Side-chain choices for an antibody against a MORN repeat protein

How does an antibody cover a surface that mixes aromatic rings with charged side chains? Rings offer nonpolar area to bury, while charges taken out of water need polar partners. The site on this MORN repeat variant from Pseudomonadota presents both, spread over strands and loops.

Target sequence: MQGKTRYANGQPVFRQEDELLTYYFKTGLKKAQGRSVAGVMQGEWLFWRETGELWQIGHFRDGVKHGDWLRLARDGSVEKRETFAEGKAVRGAAP

Starting antibody Fv: VH: QVQLVQSGAEVKKPGASVKVSCKGSGYEESLDPVHWVRQAPGQRLEWIGEINPFMKIPRYNQKFKGRVTLTVDISASTAYMELSSLRSEDTAVYYCARINETTYSIEIWGQGTLVTVSS VL: DVVMTQSPLSLPVTPGEPASISCRSSQSLLRSTGYSNLNWYLQKPGQSPQLLIYGASYRASGVPDRFSGSGSGTDFTLKISRVEAEDVGVYYCMQDLTRPLTFGQGTKVEIK

Co-folded model of the target and the binder:
């Protein structure tokens, strides 16, 4: 169980069920969701815009960006693609 | 984005609080933290903490536990650092900083805010 | 916390001569990908820190090629092949592998 905090309207800021951690907007819509083990993000994480559409899909390993990351436009098309190794963009793709 | 603009210098007495602002851009679209770093006169740079502007979850250097609060106002494109119970050793220049997406290393710094704590 | 130790702490240099600054970390900064989480900054008098080198050896955009970084794991070096007057300031190494982020003591480079 991590922090209690609720928005002023009573809506939970987050909820953790086992390793699944979900954050919410004040509206009750999902804001972010993924695995969190002892407070450390692992594996696939999903991020949503306030209006409900998917914004980013990415991965963490030991709390740092890892693997493929996609940013989606509001219409669902891919705006940006990056691959990370241990929190940094893959050398051939960045700086 | 290319520039972080901080609030002006402050003179405070021991026991007071100070709140430094850091105006930037793109906070709503970033999953990367805003960092806060200070430098007392003649001393090394010291990391205070960070806050993810999207999640609004701060992480603090334990040295400052209980005295520092980091927040972000997305609609104002501004991050804030508040330091309470000020002491003379808190006299320092306070910086906000962000990563550059191309390096993914801290590269974009505010101009610094001098906070002077004296009786 | 990862302790970052720089040497020397003061480095007077004649213009045109090389300079070398050492940084040691109390634990390895190397990731499994081969990336070292070690950055070098220059803080010129009266200015904010400026990123020079990231990942131990990559120059940040706009940084002259007289600056080079090397090292891996726990021992790192910043070299300036020919010091110029504009290079005066305090140089810091910093690790961004773990929190808290930590800086070295600084090396003050000045023209003698």
């Amino acid at each position: 169980m991590q922090g209690k905090t609720r928005y002023a309207n009573g809506q939970p800021v987050f909820r953790q069920e086992d390793e699944l951690l979900t954050y919410y907007f004040k509206t009750g819509l999902k804001k972010a969701q993924g695995r969190s083990v002892a407070g450390v993000m692992q594996g696939e994480w999903l991020f949503w815009r306030e209006t409900g559409e998917l914004w980013q899909i990415g991965h963490f390993r030991d709390g740092v960006k890892h693997g493929d990351w996609l940013r989606l436009a509001r219409d669902g098309s891919v705006e940006k693609r990056e691959t990370f190794a241990e929190g940094k963009a893959v050398r051939g793709a960045a700086p | 984005q290319v520039q972080l603009v901080q609030s002006g210098a402050e003179v405070k007495k021991p026991g007071a609080s100070v709140k430094v602002s850091c105006k930037g851009s793109g906070y709503e679209e970033s999953l990367d933290p805003v960092h806060w770093v200070r430098q007392a006169p003649g001393q090394r740079l010291e990391w205070i903490g960070e806050i993810n502007p999207f999640m609004k979850i701060p992480r603090y250097n334990q040295k400052f536990k209980g005295r520092v609060t980091l927040t972000v106002d997305i609609s104002a494109s501004t991050a804030y650092m508040e330091l309470s119970s000020l002491r003379s050793e808190d006299t320092a220049v306070y910086y906000c900083a962000r990563i550059n997406e191309t390096t993914y290393s801290i590269e974009i710094w505010g101009q610094g805010t001098l906070v002077t704590v004296s009786s | 916390d990862v302790v970052m130790t720089q040497s020397p702490l003061s480095l007077p240099v004649t213009p045109g001569e090389p300079a070398s600054i050492s940084c040691r970390s109390s634990q390895s900064l190397l990731r499994s990908t081969g990336y070292s989480n070690l950055n070098w900054y220059l803080q010129k008098p009266g200015q904010s820190p400026q990123l020079l080198i990231y990942g131990a050896s990559y120059r940040a955009s706009g940084v002259p090629d007289r600056f080079s970084g090397s090292g891996s794991g726990t021992d790192f070096t910043l070299k300036i092949s020919r010091v110029e007057a504009e290079d005066v300031g305090v140089y810091y190494c910093m690790q961004d592998l773990t929190r808290p982020l930590t800086f070295g003591q600084g090396t003050k480079v000045e023209i003698k």

Every structure and every change in binding described here comes from computation, not experiment. Numbering runs sequentially along each chain. Antibody residues are marked VH or VL, and unmarked residues belong to the target. Each trial is built on and compared with the reference, the best design so far.

1. Q: VL Arg31, in CDR-L1, lies against Glu86 and forms a salt bridge with it. What does VL R31K do? A: Predicted binding is essentially unchanged, and the reference stays. Lysine keeps the positive charge, but the variant cannot be placed reliably, so whether the bridge survives is unknown.

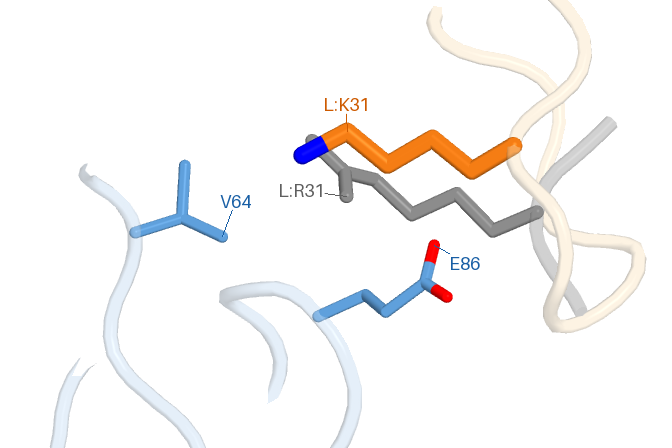
VL R31K near Val64 and Glu86, with the old side chain gray, the new one orange and target residues blue. The close-ups each come from a single predicted structure, whose polar contacts are dashed; the text goes by what most predictions agree on, which may be fewer bonds.

2. Q: VH Asn100, in CDR-H3, has no lasting contact with the target. What follows from VH N100T? A: Predicted binding is much stronger, and this becomes the reference. The threonine makes no lasting contact either, but VH Glu101 gains a salt bridge to Arg71 and VL Arg31 a hydrogen bond to the Ala85 backbone, while VH Ile57 leaves Tyr23. The β-branched residue may act indirectly, by shaping its loop.

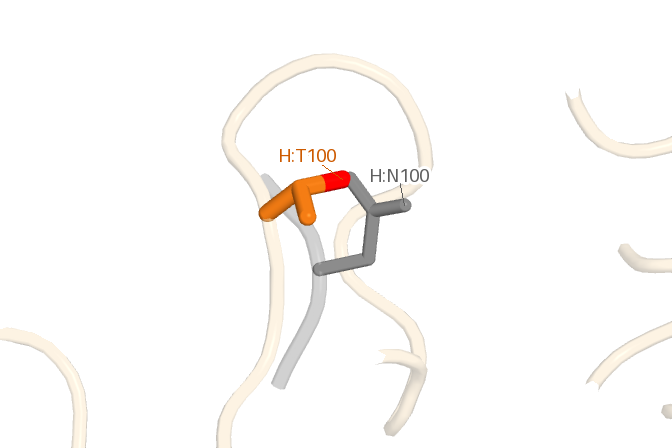
VH N100T, with no target residue near enough to draw.

3. Q: VH Leu31, in CDR-H1, nestles against Phe47, Trp55, Gln56 and Trp69, while VH Thr103, in CDR-H3, grazes Lys88. How does VH L31F + VH T103R fare? A: Predicted binding is far weaker, and neither edit is kept. No trustworthy structure emerges. Phenylalanine might crowd the aromatic cluster, or Lys88 might repel the arginine.

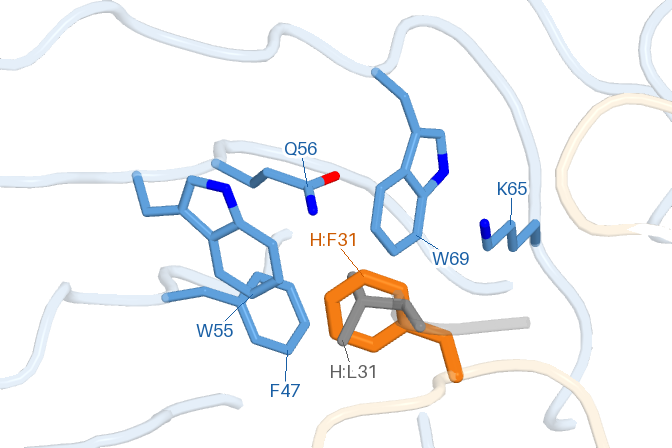
VH L31F among Phe47, Trp55, Gln56, Lys65 and Trp69.

4. Q: VH Leu31 fills the aromatic cluster. VL Arg31 pairs with Glu86, hydrogen-bonds to the Ala85 and Glu86 backbone and touches Lys88, while its loop neighbor VL Thr33 brushes Ala85 and Val90. What about VH L31M + VL R31W + VL T33A? A: The combination is expected to reduce affinity greatly and is dropped. Its geometry is uncertain. Two contact regions change together, and disturbing either could explain the loss.

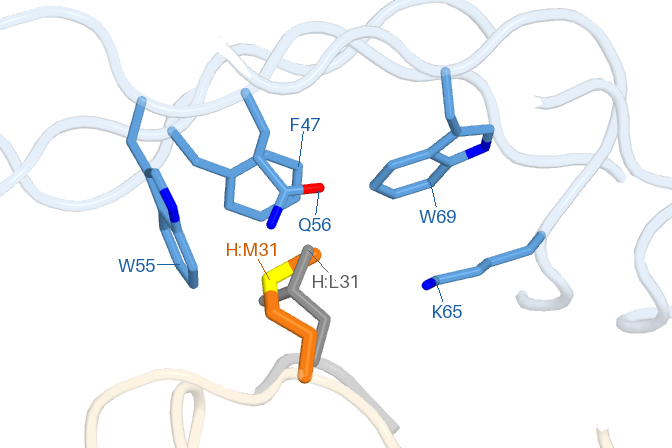
VH L31M beside Phe47, Trp55 and Trp69.

5. Q: VH Arg59, in CDR-H2, lightly touches Gly63 and Val64, and VH Leu31 meets the aromatic cluster. What comes of VH L31I + VH R59L? A: Predicted binding is sharply reduced, so the reference stands. There is no dependable pose, and the earlier contacts cannot distinguish altered branching at VH 31 from the loss of a long, charged side chain at VH 59.

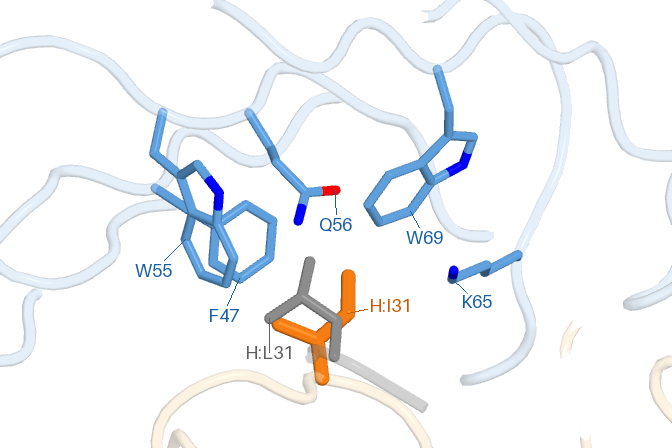
VH L31I with Phe47, Trp55, Gln56, Lys65 and Trp69.

6. Q: VH Glu28, in CDR-H1, skims Trp55, the backbone of VH Thr102 in CDR-H3 hydrogen-bonds to Arg91, and VL Thr33 brushes Ala85 and Val90. What does VH E28H + VH T102Y + VL T33R do? A: Predicted binding is about the same, and the edits are not retained. VH His28 still skims Trp55, VH Tyr102 keeps the backbone bond, VL Arg33 rests on Val90, and VH Ile57 regains Tyr23. Marginal and backbone contacts probably depend little on side-chain identity.

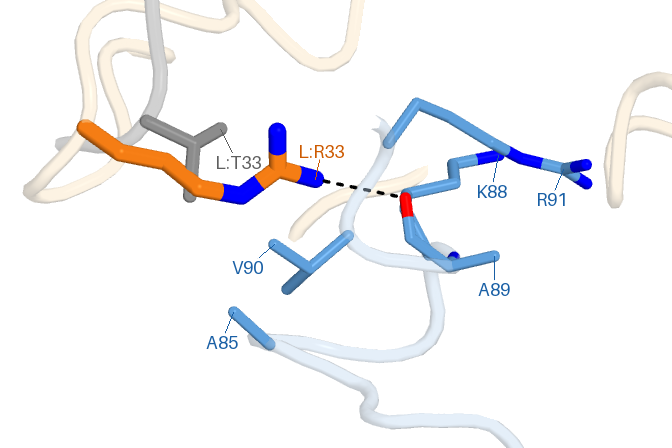
VL T33R near Ala85, Lys88, Ala89, Val90 and Arg91.

7. Q: VL Arg31 engages Ala85, Glu86 and Lys88. What happens with VL R31W alone? A: Predicted binding is much weaker, and the reference is kept. No reliable structure is available, but a bulky, rigid indole plausibly fits poorly against this polar loop. This edit could by itself account for trial 4.

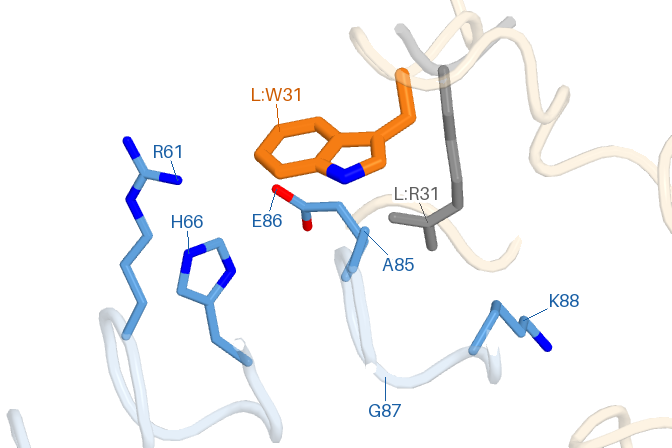
VL R31W beside Ala85, Glu86, Gly87 and Lys88.

8. Q: VH Leu31 occupies the aromatic cluster. VH Phe54, in CDR-H2, contacts Phe25, Lys31, Phe47 and Trp55. VH Tyr104, in CDR-H3, lies against Phe84 and Ala89 and hydrogen-bonds to Glu82 and, through its backbone, Lys88. How does VH L31R + VH F54W + VH Y104M compare? A: It is expected to reduce affinity severely and is set aside. The new contacts are unresolved. A charge among aromatic rings, a larger ring and a lost hydroxyl are all possible causes.

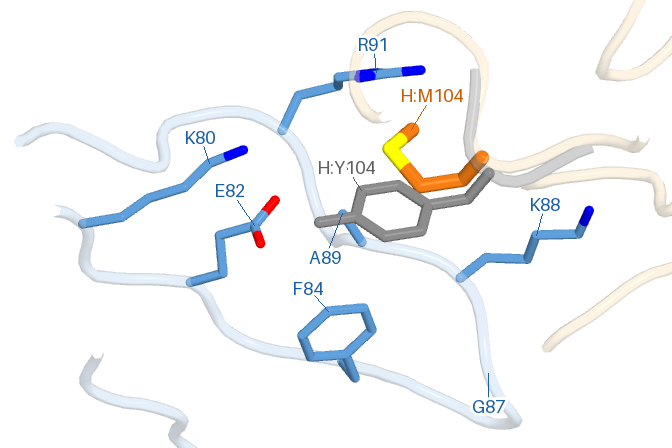
VH Y104M laid onto the reference pose, near Glu82, Phe84, Lys88 and Ala89.

9. Q: VH Phe54 touches Phe25, Lys31, Phe47 and Trp55, and VL Arg31 bonds to Ala85 and Glu86. What results from VH F54Y + VL R31K? A: Predicted binding is weaker, and the reference holds. VH Tyr54 gains a hydrogen bond to the Trp48 backbone but loses Phe25. VL Lys31 merely touches Glu86, without the salt bridge or backbone bonds. Losses at either position may outweigh the gains, which also include contacts elsewhere with Trp45, Asp62 and Lys88.

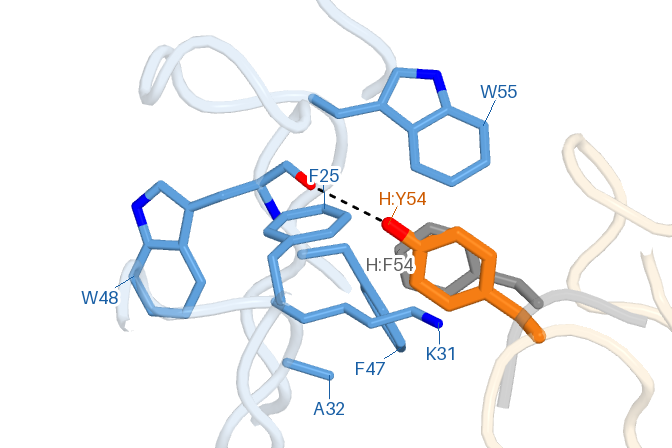
VH F54Y among Phe25, Lys31, Phe47, Trp48 and Trp55.

10. Q: VH Glu28 skims Trp55, VH Ser105 in CDR-H3 hydrogen-bonds to Lys88, and VL Arg31 pairs with Glu86. What of VH E28W + VH S105D + VL R31V? A: Predicted binding is greatly reduced, and nothing is carried forward. With no credible pose, the cause stays open. Valine's side chain cannot hydrogen-bond, and aspartate may fit poorly in serine's place despite the nearby positive charge.

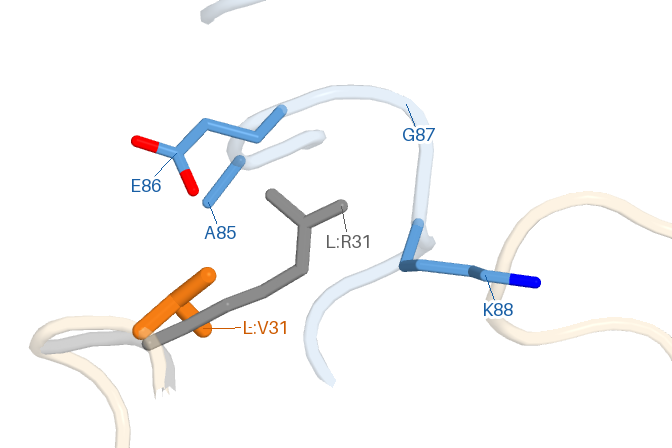
VL R31V laid onto the reference pose, near Ala85, Glu86, Gly87 and Lys88.

11. Q: VL Arg31 bonds to Ala85 and Glu86, while VL Leu97, in CDR-L3, only just reaches Glu86. What does VL R31N + VL L97A do? A: The pair is expected to enhance affinity and enters the reference. VL Asn31 hydrogen-bonds to the Ala85 backbone and rests against Glu86, and VL Ala97 makes no persistent contact. The salt bridge thus appears dispensable, and a compact polar residue may suit this loop, though neither edit is tested alone.

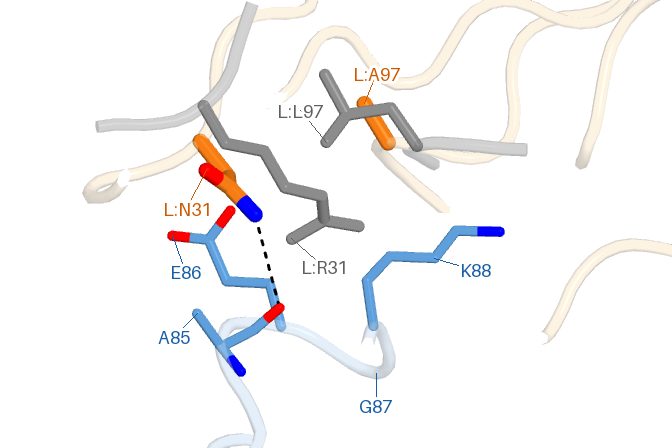
VL R31N + VL L97A with Ala85, Glu86, Gly87 and Lys88.

12. Q: VH Pro58, in CDR-H2, has no sustained target contact. What is the effect of VH P58A? A: Predicted binding is practically unchanged, and proline stays. Alanine also makes no sustained contact, and the loop seems not to need proline's rigidity.

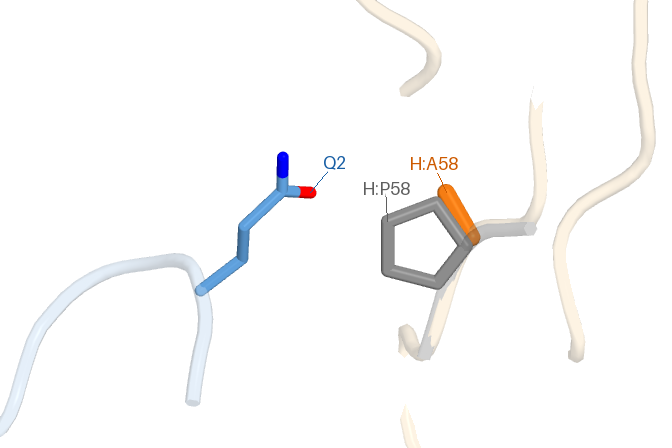
VH P58A with the target's Gln2.

13. Q: VH Met55, in CDR-H2, lies across Tyr23, Ala32 and Phe47. How does VH M55F fare? A: Predicted binding is about level, so methionine remains. The ring meets Tyr23, Met41, Trp45 and Phe47. Elsewhere, VH Phe54 picks up Ala32, VL Tyr58 reaches Pro95 and VH Leu31 loses Gln56. This nonpolar patch apparently accepts either shape.

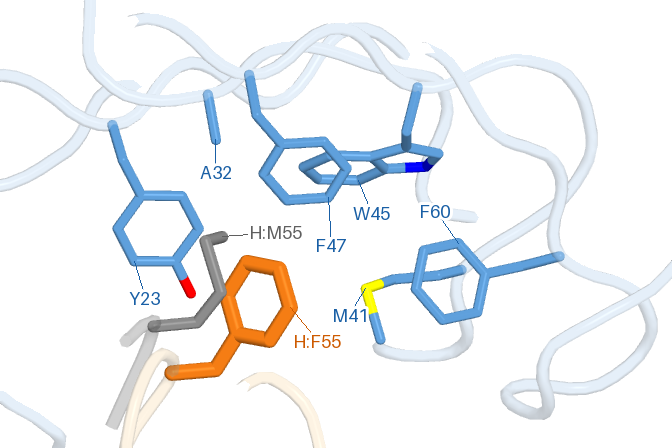
VH M55F among Tyr23, Ala32, Met41, Trp45 and Phe47.

14. Q: VL Tyr35, in CDR-L1, leans on Lys88. What follows from VL Y35E? A: Predicted binding is little changed, and the reference stays. The glutamate forms no salt bridge and only grazes Arg91. VL Ser32 gains hydrogen bonds to Glu86 and VL Asn37 meets Lys88, while VL Asn31 loses its bond to Ala85. These shifts may roughly cancel.

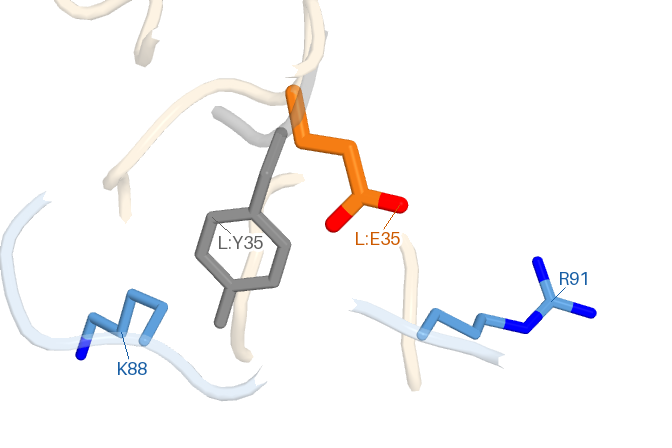
VL Y35E near Lys88 and Arg91.

15. Q: VH Leu31 touches Phe47, Trp55, Gln56 and Trp69, VL Tyr35 leans on Lys88, and VL Ala97 has no stable partner. What does VH L31I + VL Y35D + VL A97L do? A: Predicted binding is improved, and this becomes the reference. VH Ile31 keeps the aromatic contacts and trades Gln56 for Lys65, VL Asp35 has no lasting contact, and the restored VL Leu97 rests on Glu86. VL Ser32 bonds to Glu86, VH Met55 reaches Met41, and VL Asn31 loses its Ala85 bond. No single edit can claim the gain, but isoleucine's acceptance here suggests that the loss in trial 5 involves VH R59L or the different background.

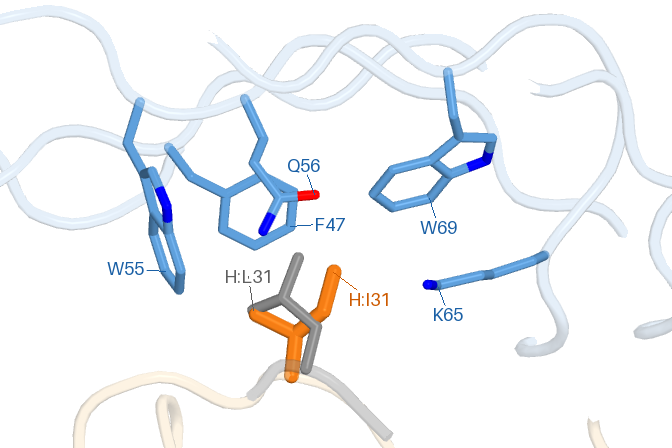
VH L31I against Phe47, Trp55, Gln56, Lys65 and Trp69.

The design from trial 15 is the best overall, with far stronger predicted binding than the start and a confidently modelled interface. It carries VH L31I + VH N100T + VL R31N + VL Y35D.

Final sequence: VH: QVQLVQSGAEVKKPGASVKVSCKGSGYEESIDPVHWVRQAPGQRLEWIGEINPFMKIPRYNQKFKGRVTLTVDISASTAYMELSSLRSEDTAVYYCARITETTYSIEIWGQGTLVTVSS VL: DVVMTQSPLSLPVTPGEPASISCRSSQSLLNSTGDSNLNWYLQKPGQSPQLLIYGASYRASGVPDRFSGSGSGTDFTLKISRVEAEDVGVYYCMQDLTRPLTFGQGTKVEIK

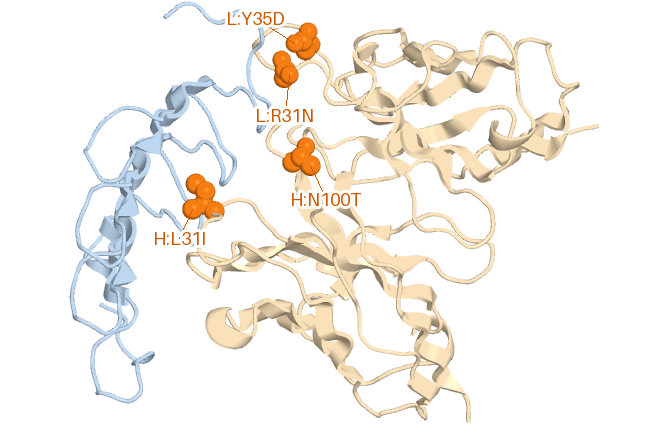
The whole final complex, with the target pale blue, the antibody pale orange and side chains that differ from the start as orange spheres.

What, then, does this target want? On its aromatic strands, the predictions favor nonpolar partners: isoleucine or leucine at VH 31 against Phe47, Trp55 and Trp69, phenylalanine at VH 54, and methionine or phenylalanine at VH 55. Its basic residues meet carboxylates in the model, with VH Asp32 at Lys65, VH Glu101 at Arg71 and Lys80, and VL Asp96 at Lys88, although no trial varies these. VH Tyr104, VH Ser105 and VH Arg59 add hydrogen bonds, and each is replaced only in combinations predicted to bind much more weakly.

Around Glu86, the favored design uses small polar side chains, VL Asn31 and VL Ser32, with VL Leu97 alongside, and needs no ring at VL 35. The predictions also strongly favor threonine at VH 100, despite its lack of direct contact. They argue most clearly against tryptophan at VL 31 and, more tentatively because other edits accompany them, against valine there and an aromatic or charged side chain at VH 31.